# Designing a minibinder against ribosome maturation factor RimP

Target, bacterial RimP: MKNIEKNIRNLLPDGIFLLELDLKEKSSFLRLVVDGVKHVSIQDTTVITKRVKNMEEINSLFLDGYRLEVTTPGIGKKLIHSFQYKKFLFKKLEITLNSNKGNSCLDAELIDVSDHGIKINENGNLLALKYDEIFSAKPKIKF

Starting binder, 69 residues: MLTPKEIADKLAEYGFGMSLIDGVAVFFYPEDEDNAIAFLYDEDEDTLEEYDAPADMTPEEFVEYLEEQ

The binder's first strand pairs with a RimP strand through backbone hydrogen bonds, Met18 with target Thr72 and Leu20 with target Val70. Their side chains rest against a target helix carrying Ile42, Thr45 and Thr46. At one end of this site, binder Gly15 bonds to the backbone of target Ile75. At the other, binder Asp22 and Glu67 form salt bridges with target Arg67.

All structures and binding effects here come from computation, not experiment. Each mutant is built on and compared with the parent sequence, meaning the best design so far. Residues belong to the binder unless marked as the target's.

## The central strand and the loop before it

Grafting Met18Arg/Tyr29Lys onto the parent sequence greatly loosens its predicted grip. Met18 originally lies against target Ser41, Ile42 and Thr72, while Tyr29 has no lasting contact. The mutant cannot be placed reliably on RimP. Burying a charge at position 18 is a plausible cause, although the two mutations are not tested separately.

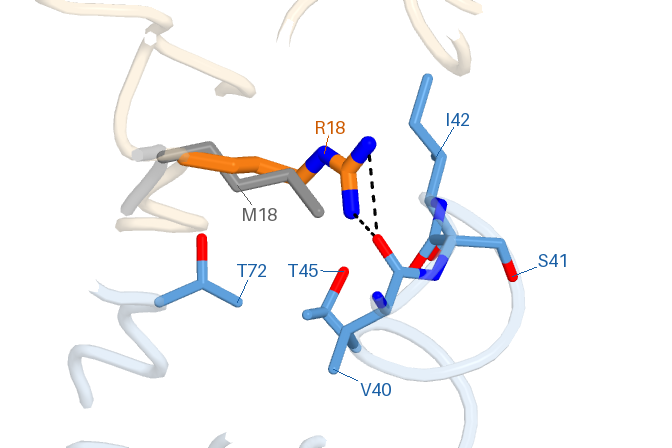
Met18Arg beside target Ser41, Ile42 and Thr72, with the old side chain gray, the new one orange and target residues blue. Here and below, any dashes link polar atoms that lie close in one sampled model; the discussion ignores those that don't recur across predictions.

For Phe16Tyr/Leu20Ile, predicted affinity declines sharply. Tyr16 settles against target Ile75 and Phe143, where Phe16 only skimmed the surface. Ile20 keeps its backbone bond but loses target Thr46, and both Met18 and Ser19 lose contacts with target Thr71. Isoleucine branches close to the backbone, which may disturb how the strand sits.

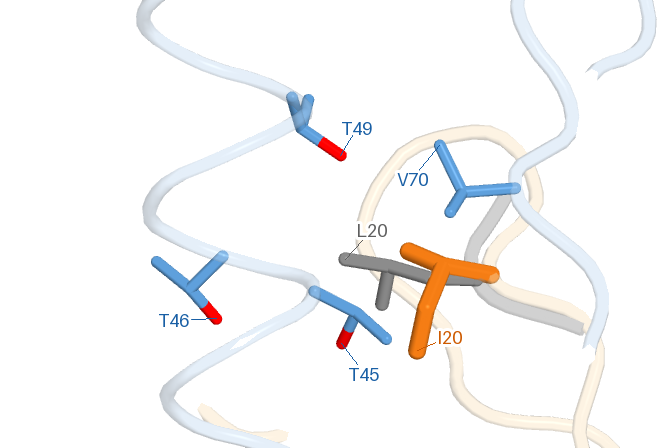
Leu20Ile with target Thr45, Thr46, Thr49 and Val70.

Gly15Asn/Met18Thr comes back with much weaker computed binding. Asn15 retains the bond to target Ile75 and adds contact with target Phe88. Thr18 keeps the backbone hydrogen bonds but loses all of methionine's packing. This suggests that strand pairing needs the support of a long nonpolar side chain, though replacing glycine may also cost something.

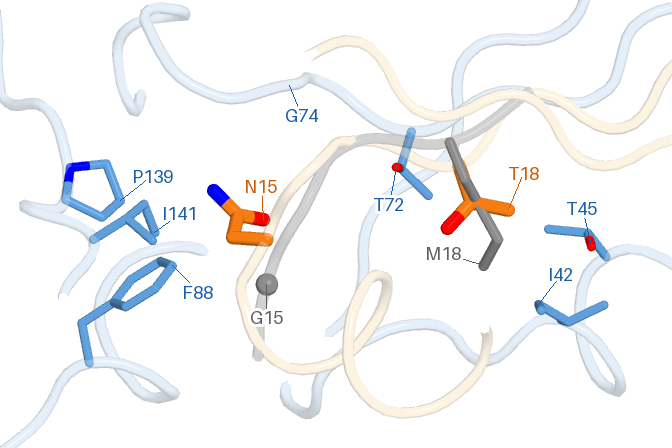
Met18Thr and Gly15Asn with target Ile42, Thr72 and Phe88.

Binding under Phe16His/Glu60Gln is predicted to be roughly preserved, and the parent sequence stays. His16 gains packing against target Ile75 and Ile141. In the second helix, Gln60 still touches target Phe29 while removing a negative charge near target Glu69. Lost packing at Met18 and Ser19 may offset these apparent benefits.

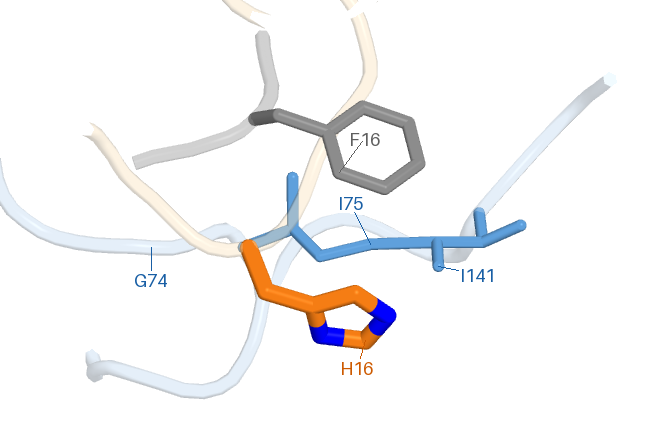
Phe16His with target Gly74, Ile75 and Ile141.

The prediction places Met18Pro/Leu20Thr/Ile21Val far below the parent sequence. Pro18 still meets target Ile42, but proline has no backbone NH, and the bonds to target Thr71 and Thr72 disappear. Thr20 exchanges leucine's packing for a hydrogen bond to target Thr45, while Val21 keeps contact with target Arg67 and Glu69. Damaged strand pairing is a likely explanation.

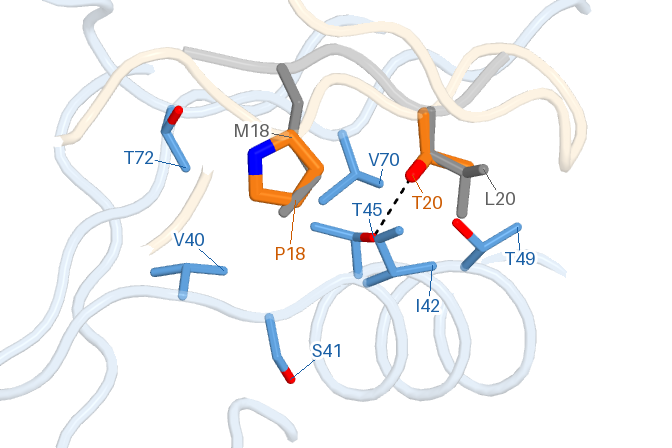
Met18Pro and Leu20Thr with target Ile42, Thr45, Val70 and Thr72.

Adding Phe16Leu/Leu20Phe improves the modelled grip, and both mutations carry forward. Phe20 keeps the backbone bond and spans target Thr45, Thr46 and now Thr49, whose methyl groups may suit a broad aromatic ring. Leu16 makes only light contact, like its predecessor, while nearby Tyr14 gains packing against target Ile75 and Ile141. Either mutation could contribute.

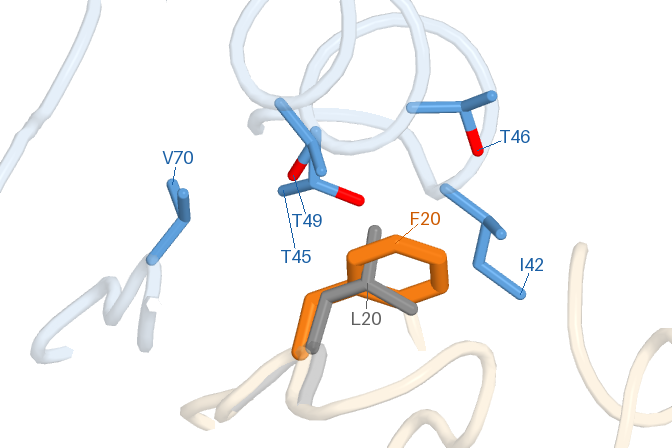
Leu20Phe with target Thr45, Thr46, Thr49 and Val70.

## The polar edges

For Glu31Ile/Glu43Gln/Glu60Lys, predicted affinity improves, making this the new parent sequence. The contacts themselves do not explain why: position 31 has no stable partner, Gln43 keeps the hydrogen bond to target Thr46, and Lys60 stays against target Phe29. Reversing the charge near target Glu69 may help, although merely neutralizing it alongside Phe16His brought no net gain.

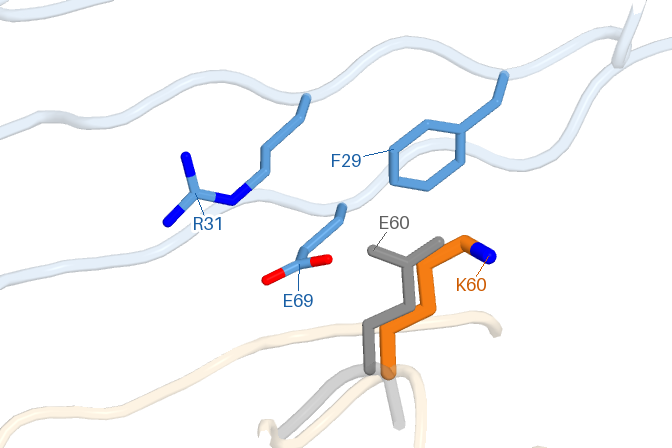
Glu60Lys with target Phe29, Arg31 and Glu69.

Gln43Arg/Val63Ala/Glu67Gln shows a large drop in computed binding. Arg43 touches target Thr46 but no longer hydrogen-bonds to it. Gln67 gives up the salt bridge to target Arg67, and Ala63 loses valine's faint contact with that same arginine. Removing two polar anchors together probably accounts for much of the drop.

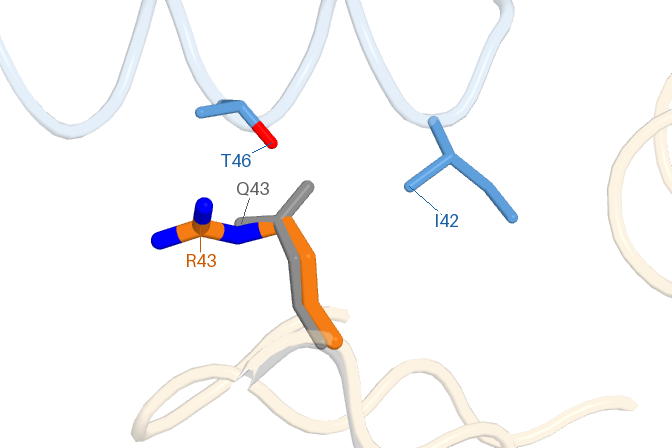
Gln43Arg with target Ile42 and Thr46.

## The first helix and the adjoining loop

Binding under Tyr14Arg/Glu64Thr is predicted to be impaired. Tyr14 rests on target Ile75 and makes a hydrogen bond involving the backbone with target Lys91, whereas Arg14 merely brushes target His39. Thr64 gains a hydrogen bond to target Arg67 but removes a negative charge near it. The loss could arise at either position.

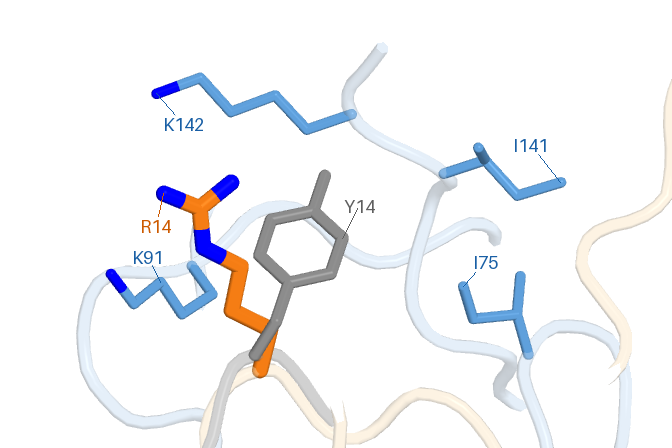
Tyr14Arg with target Ile75, Lys91, Ile141 and Lys142.

The calculation ranks Asp9Phe/Leu16Ala below the parent sequence. Phe9 packs against target Ile42 and Gln43, where aspartate hardly made contact, and Ala16 remains at the fringe of the interface. These contacts offer no clear explanation, though leucine's bulk might support the binder's own loop.

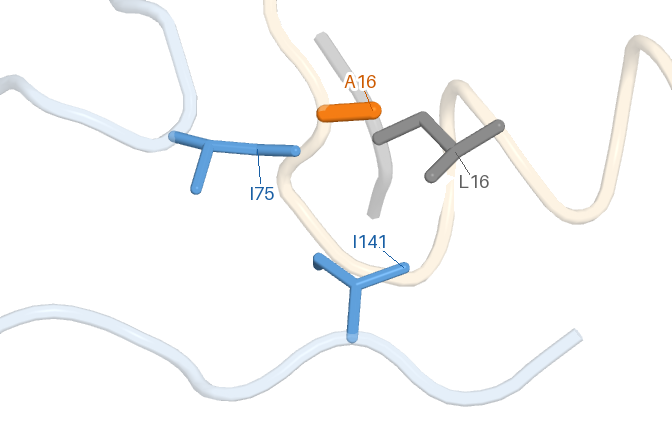
Leu16Ala with target Ile75 and Ile141.

Introducing Tyr14Ala/Glu64Lys loosens the predicted grip. Ala14 loses the contacts with target Ile75 and Lys91, leaving only glancing ones. Lys64 loses glutamate's slight contact with target Arg67 and reverses the charge near it. As with Tyr14Arg/Glu64Thr, losing the tyrosine cannot be separated from losing the acid.

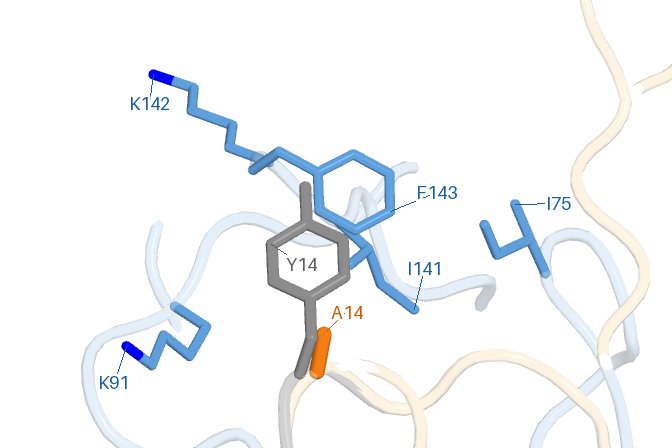
Tyr14Ala with target Ile75, Lys91, Ile141 and Phe143.

For Ala12Ile/Tyr14Glu, computed affinity improves, and both mutations join the parent sequence. Ile12 fits against target His39 and Ile42, where alanine offered little. Tyr41 also gains contact with target Ile42 as Phe27 loses it. Glu14 only grazes target Ile75, so tyrosine's contacts are dispensable in this combination. An acid may suit nearby target Lys91 and Lys142, though no salt bridge appears.

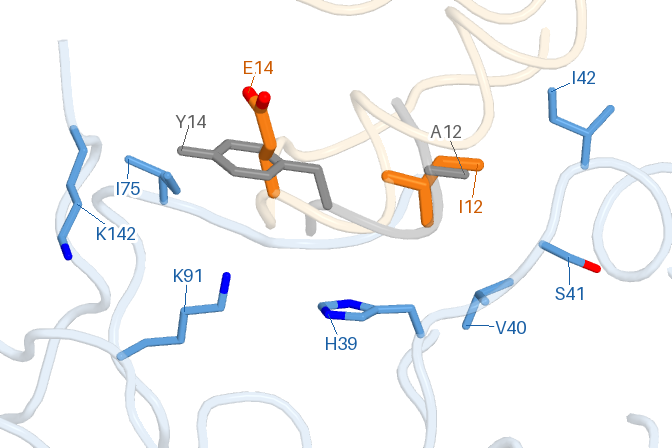
Tyr14Glu and Ala12Ile with target His39, Ile42, Ile75 and Lys91.

Gly15Ala/Lys60Gln comes out weaker in predicted binding. Ala15 touches target Phe88 and Pro139 but loses the backbone bond to target Ile75, perhaps because its methyl group displaces the loop. Gln60 keeps contact with target Phe29 while giving up a positive charge near target Glu69, which may also matter.

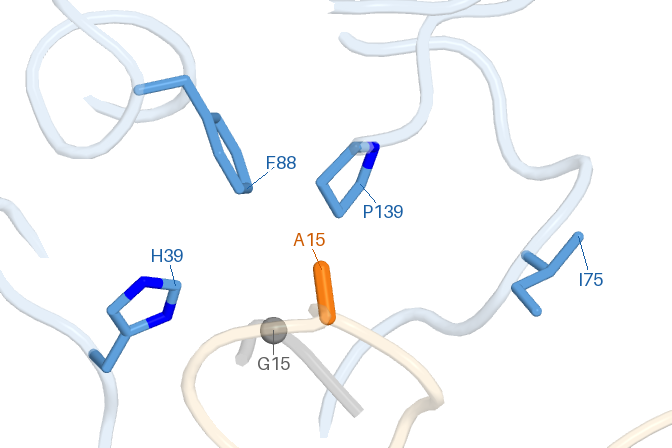
Gly15Ala with target Ile75, Phe88 and Pro139.

## The second helix and the sheet

Modelled binding under Ile31Glu/Glu67Asp is impaired. Asp67 still forms the salt bridge with target Arg67, although its shorter reach may worsen the geometry. Glu31 loses isoleucine's slight contact with target Phe143, and neighboring Pro30 comes away from target Ile141. Restoring a charge beside those nonpolar residues could equally be responsible.

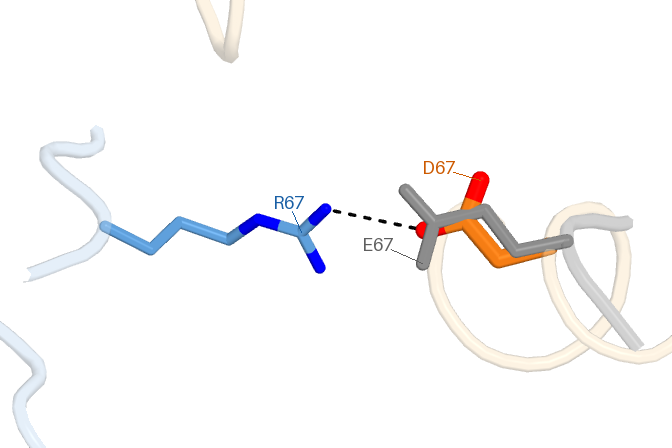
Glu67Asp with target Arg67.

The prediction puts Leu16Ala/Phe20Met below the parent sequence. Ala16 skims the same target residues as leucine. Met20 keeps the backbone bond and packing against target Thr45 but loses target Thr46 and Thr49. A narrow, flexible chain seems to cover this helix less well than a ring, although Leu16Ala has now featured in two setbacks.

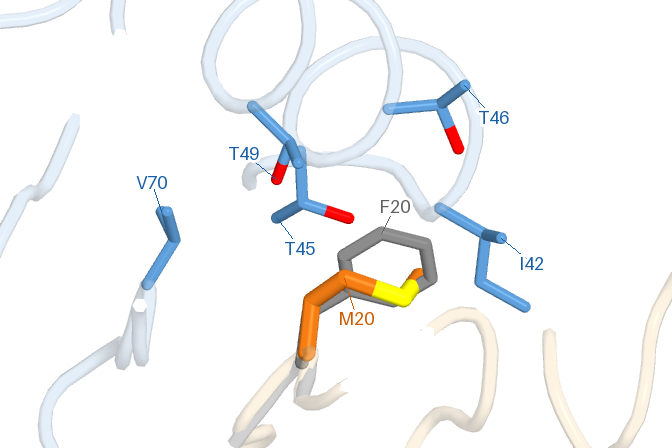
Phe20Met with target Thr45, Thr46, Thr49 and Val70.

Grafting Ile12Arg/Met18Ser/Ile21Arg onto the parent sequence severely weakens its predicted grip. No dependable bound arrangement emerges, so only the old contacts can guide interpretation. Ile12 and Met18 both cover target Ile42, a job poorly suited to charged or small polar residues. Replacing Ile21 with arginine could also repel target Arg67.

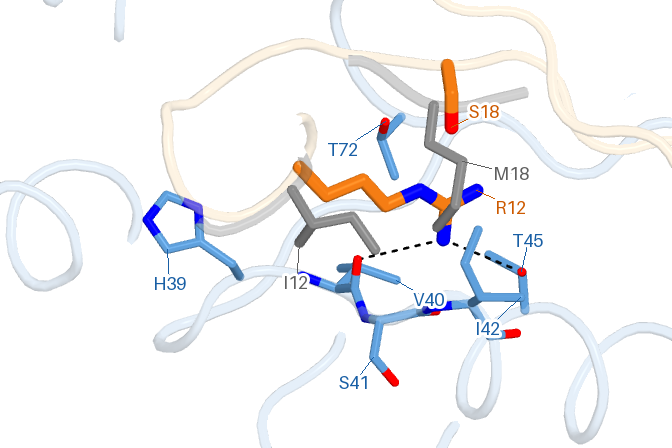
Met18Ser and Ile12Arg with target His39, Ile42 and Thr72.

## The interface as a whole

The best design carries Ala12Ile/Tyr14Glu/Phe16Leu/Leu20Phe/Glu31Ile/Glu43Gln/Glu60Lys. It is predicted to bind far better than the starting binder, with a confidently modelled interface.

Final sequence: MLTPKEIADKLIEEGLGMSFIDGVAVFFYPIDEDNAIAFLYDQDEDTLEEYDAPADMTPKEFVEYLEEQ

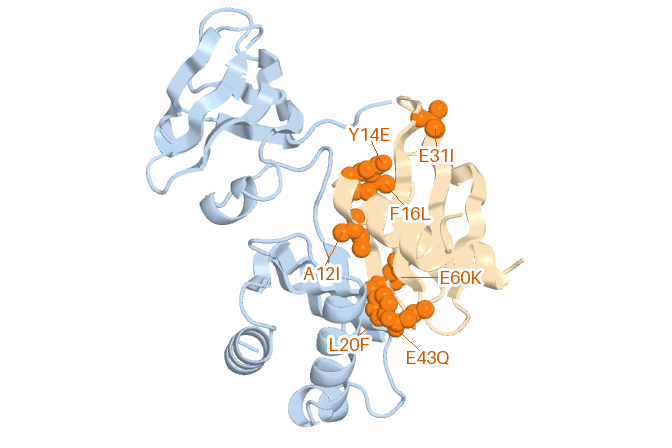
The final complex, with RimP pale blue, the binder pale orange and side chains that differ from the start as orange spheres.

The predictions favor a binder that pairs its backbone with target Val70 and Thr72 and covers the adjacent helix with nonpolar side chains. That means methionine at 18 and isoleucine at 12 around target Ile42, and phenylalanine at 20 across target Thr45, Thr46 and Thr49. Glycine at 15 supplies the bond to target Ile75, with leucine beside it at 16.

Around this core, the favored design uses Ser19 to hydrogen-bond with target Glu69 and Thr71, and Gln43 to do so with target Thr46. Ile21, Asp22 and Glu67 surround target Arg67, while Lys60 lies against target Phe29.

The predictions disfavor charged or short residues at 18, proline in the pairing strand, beta-branched residues at 20, alanine at 15 or 16, and removal of the acids near target Arg67. Because every mutant combines several mutations, these preferences are inferred from combinations rather than established one position at a time.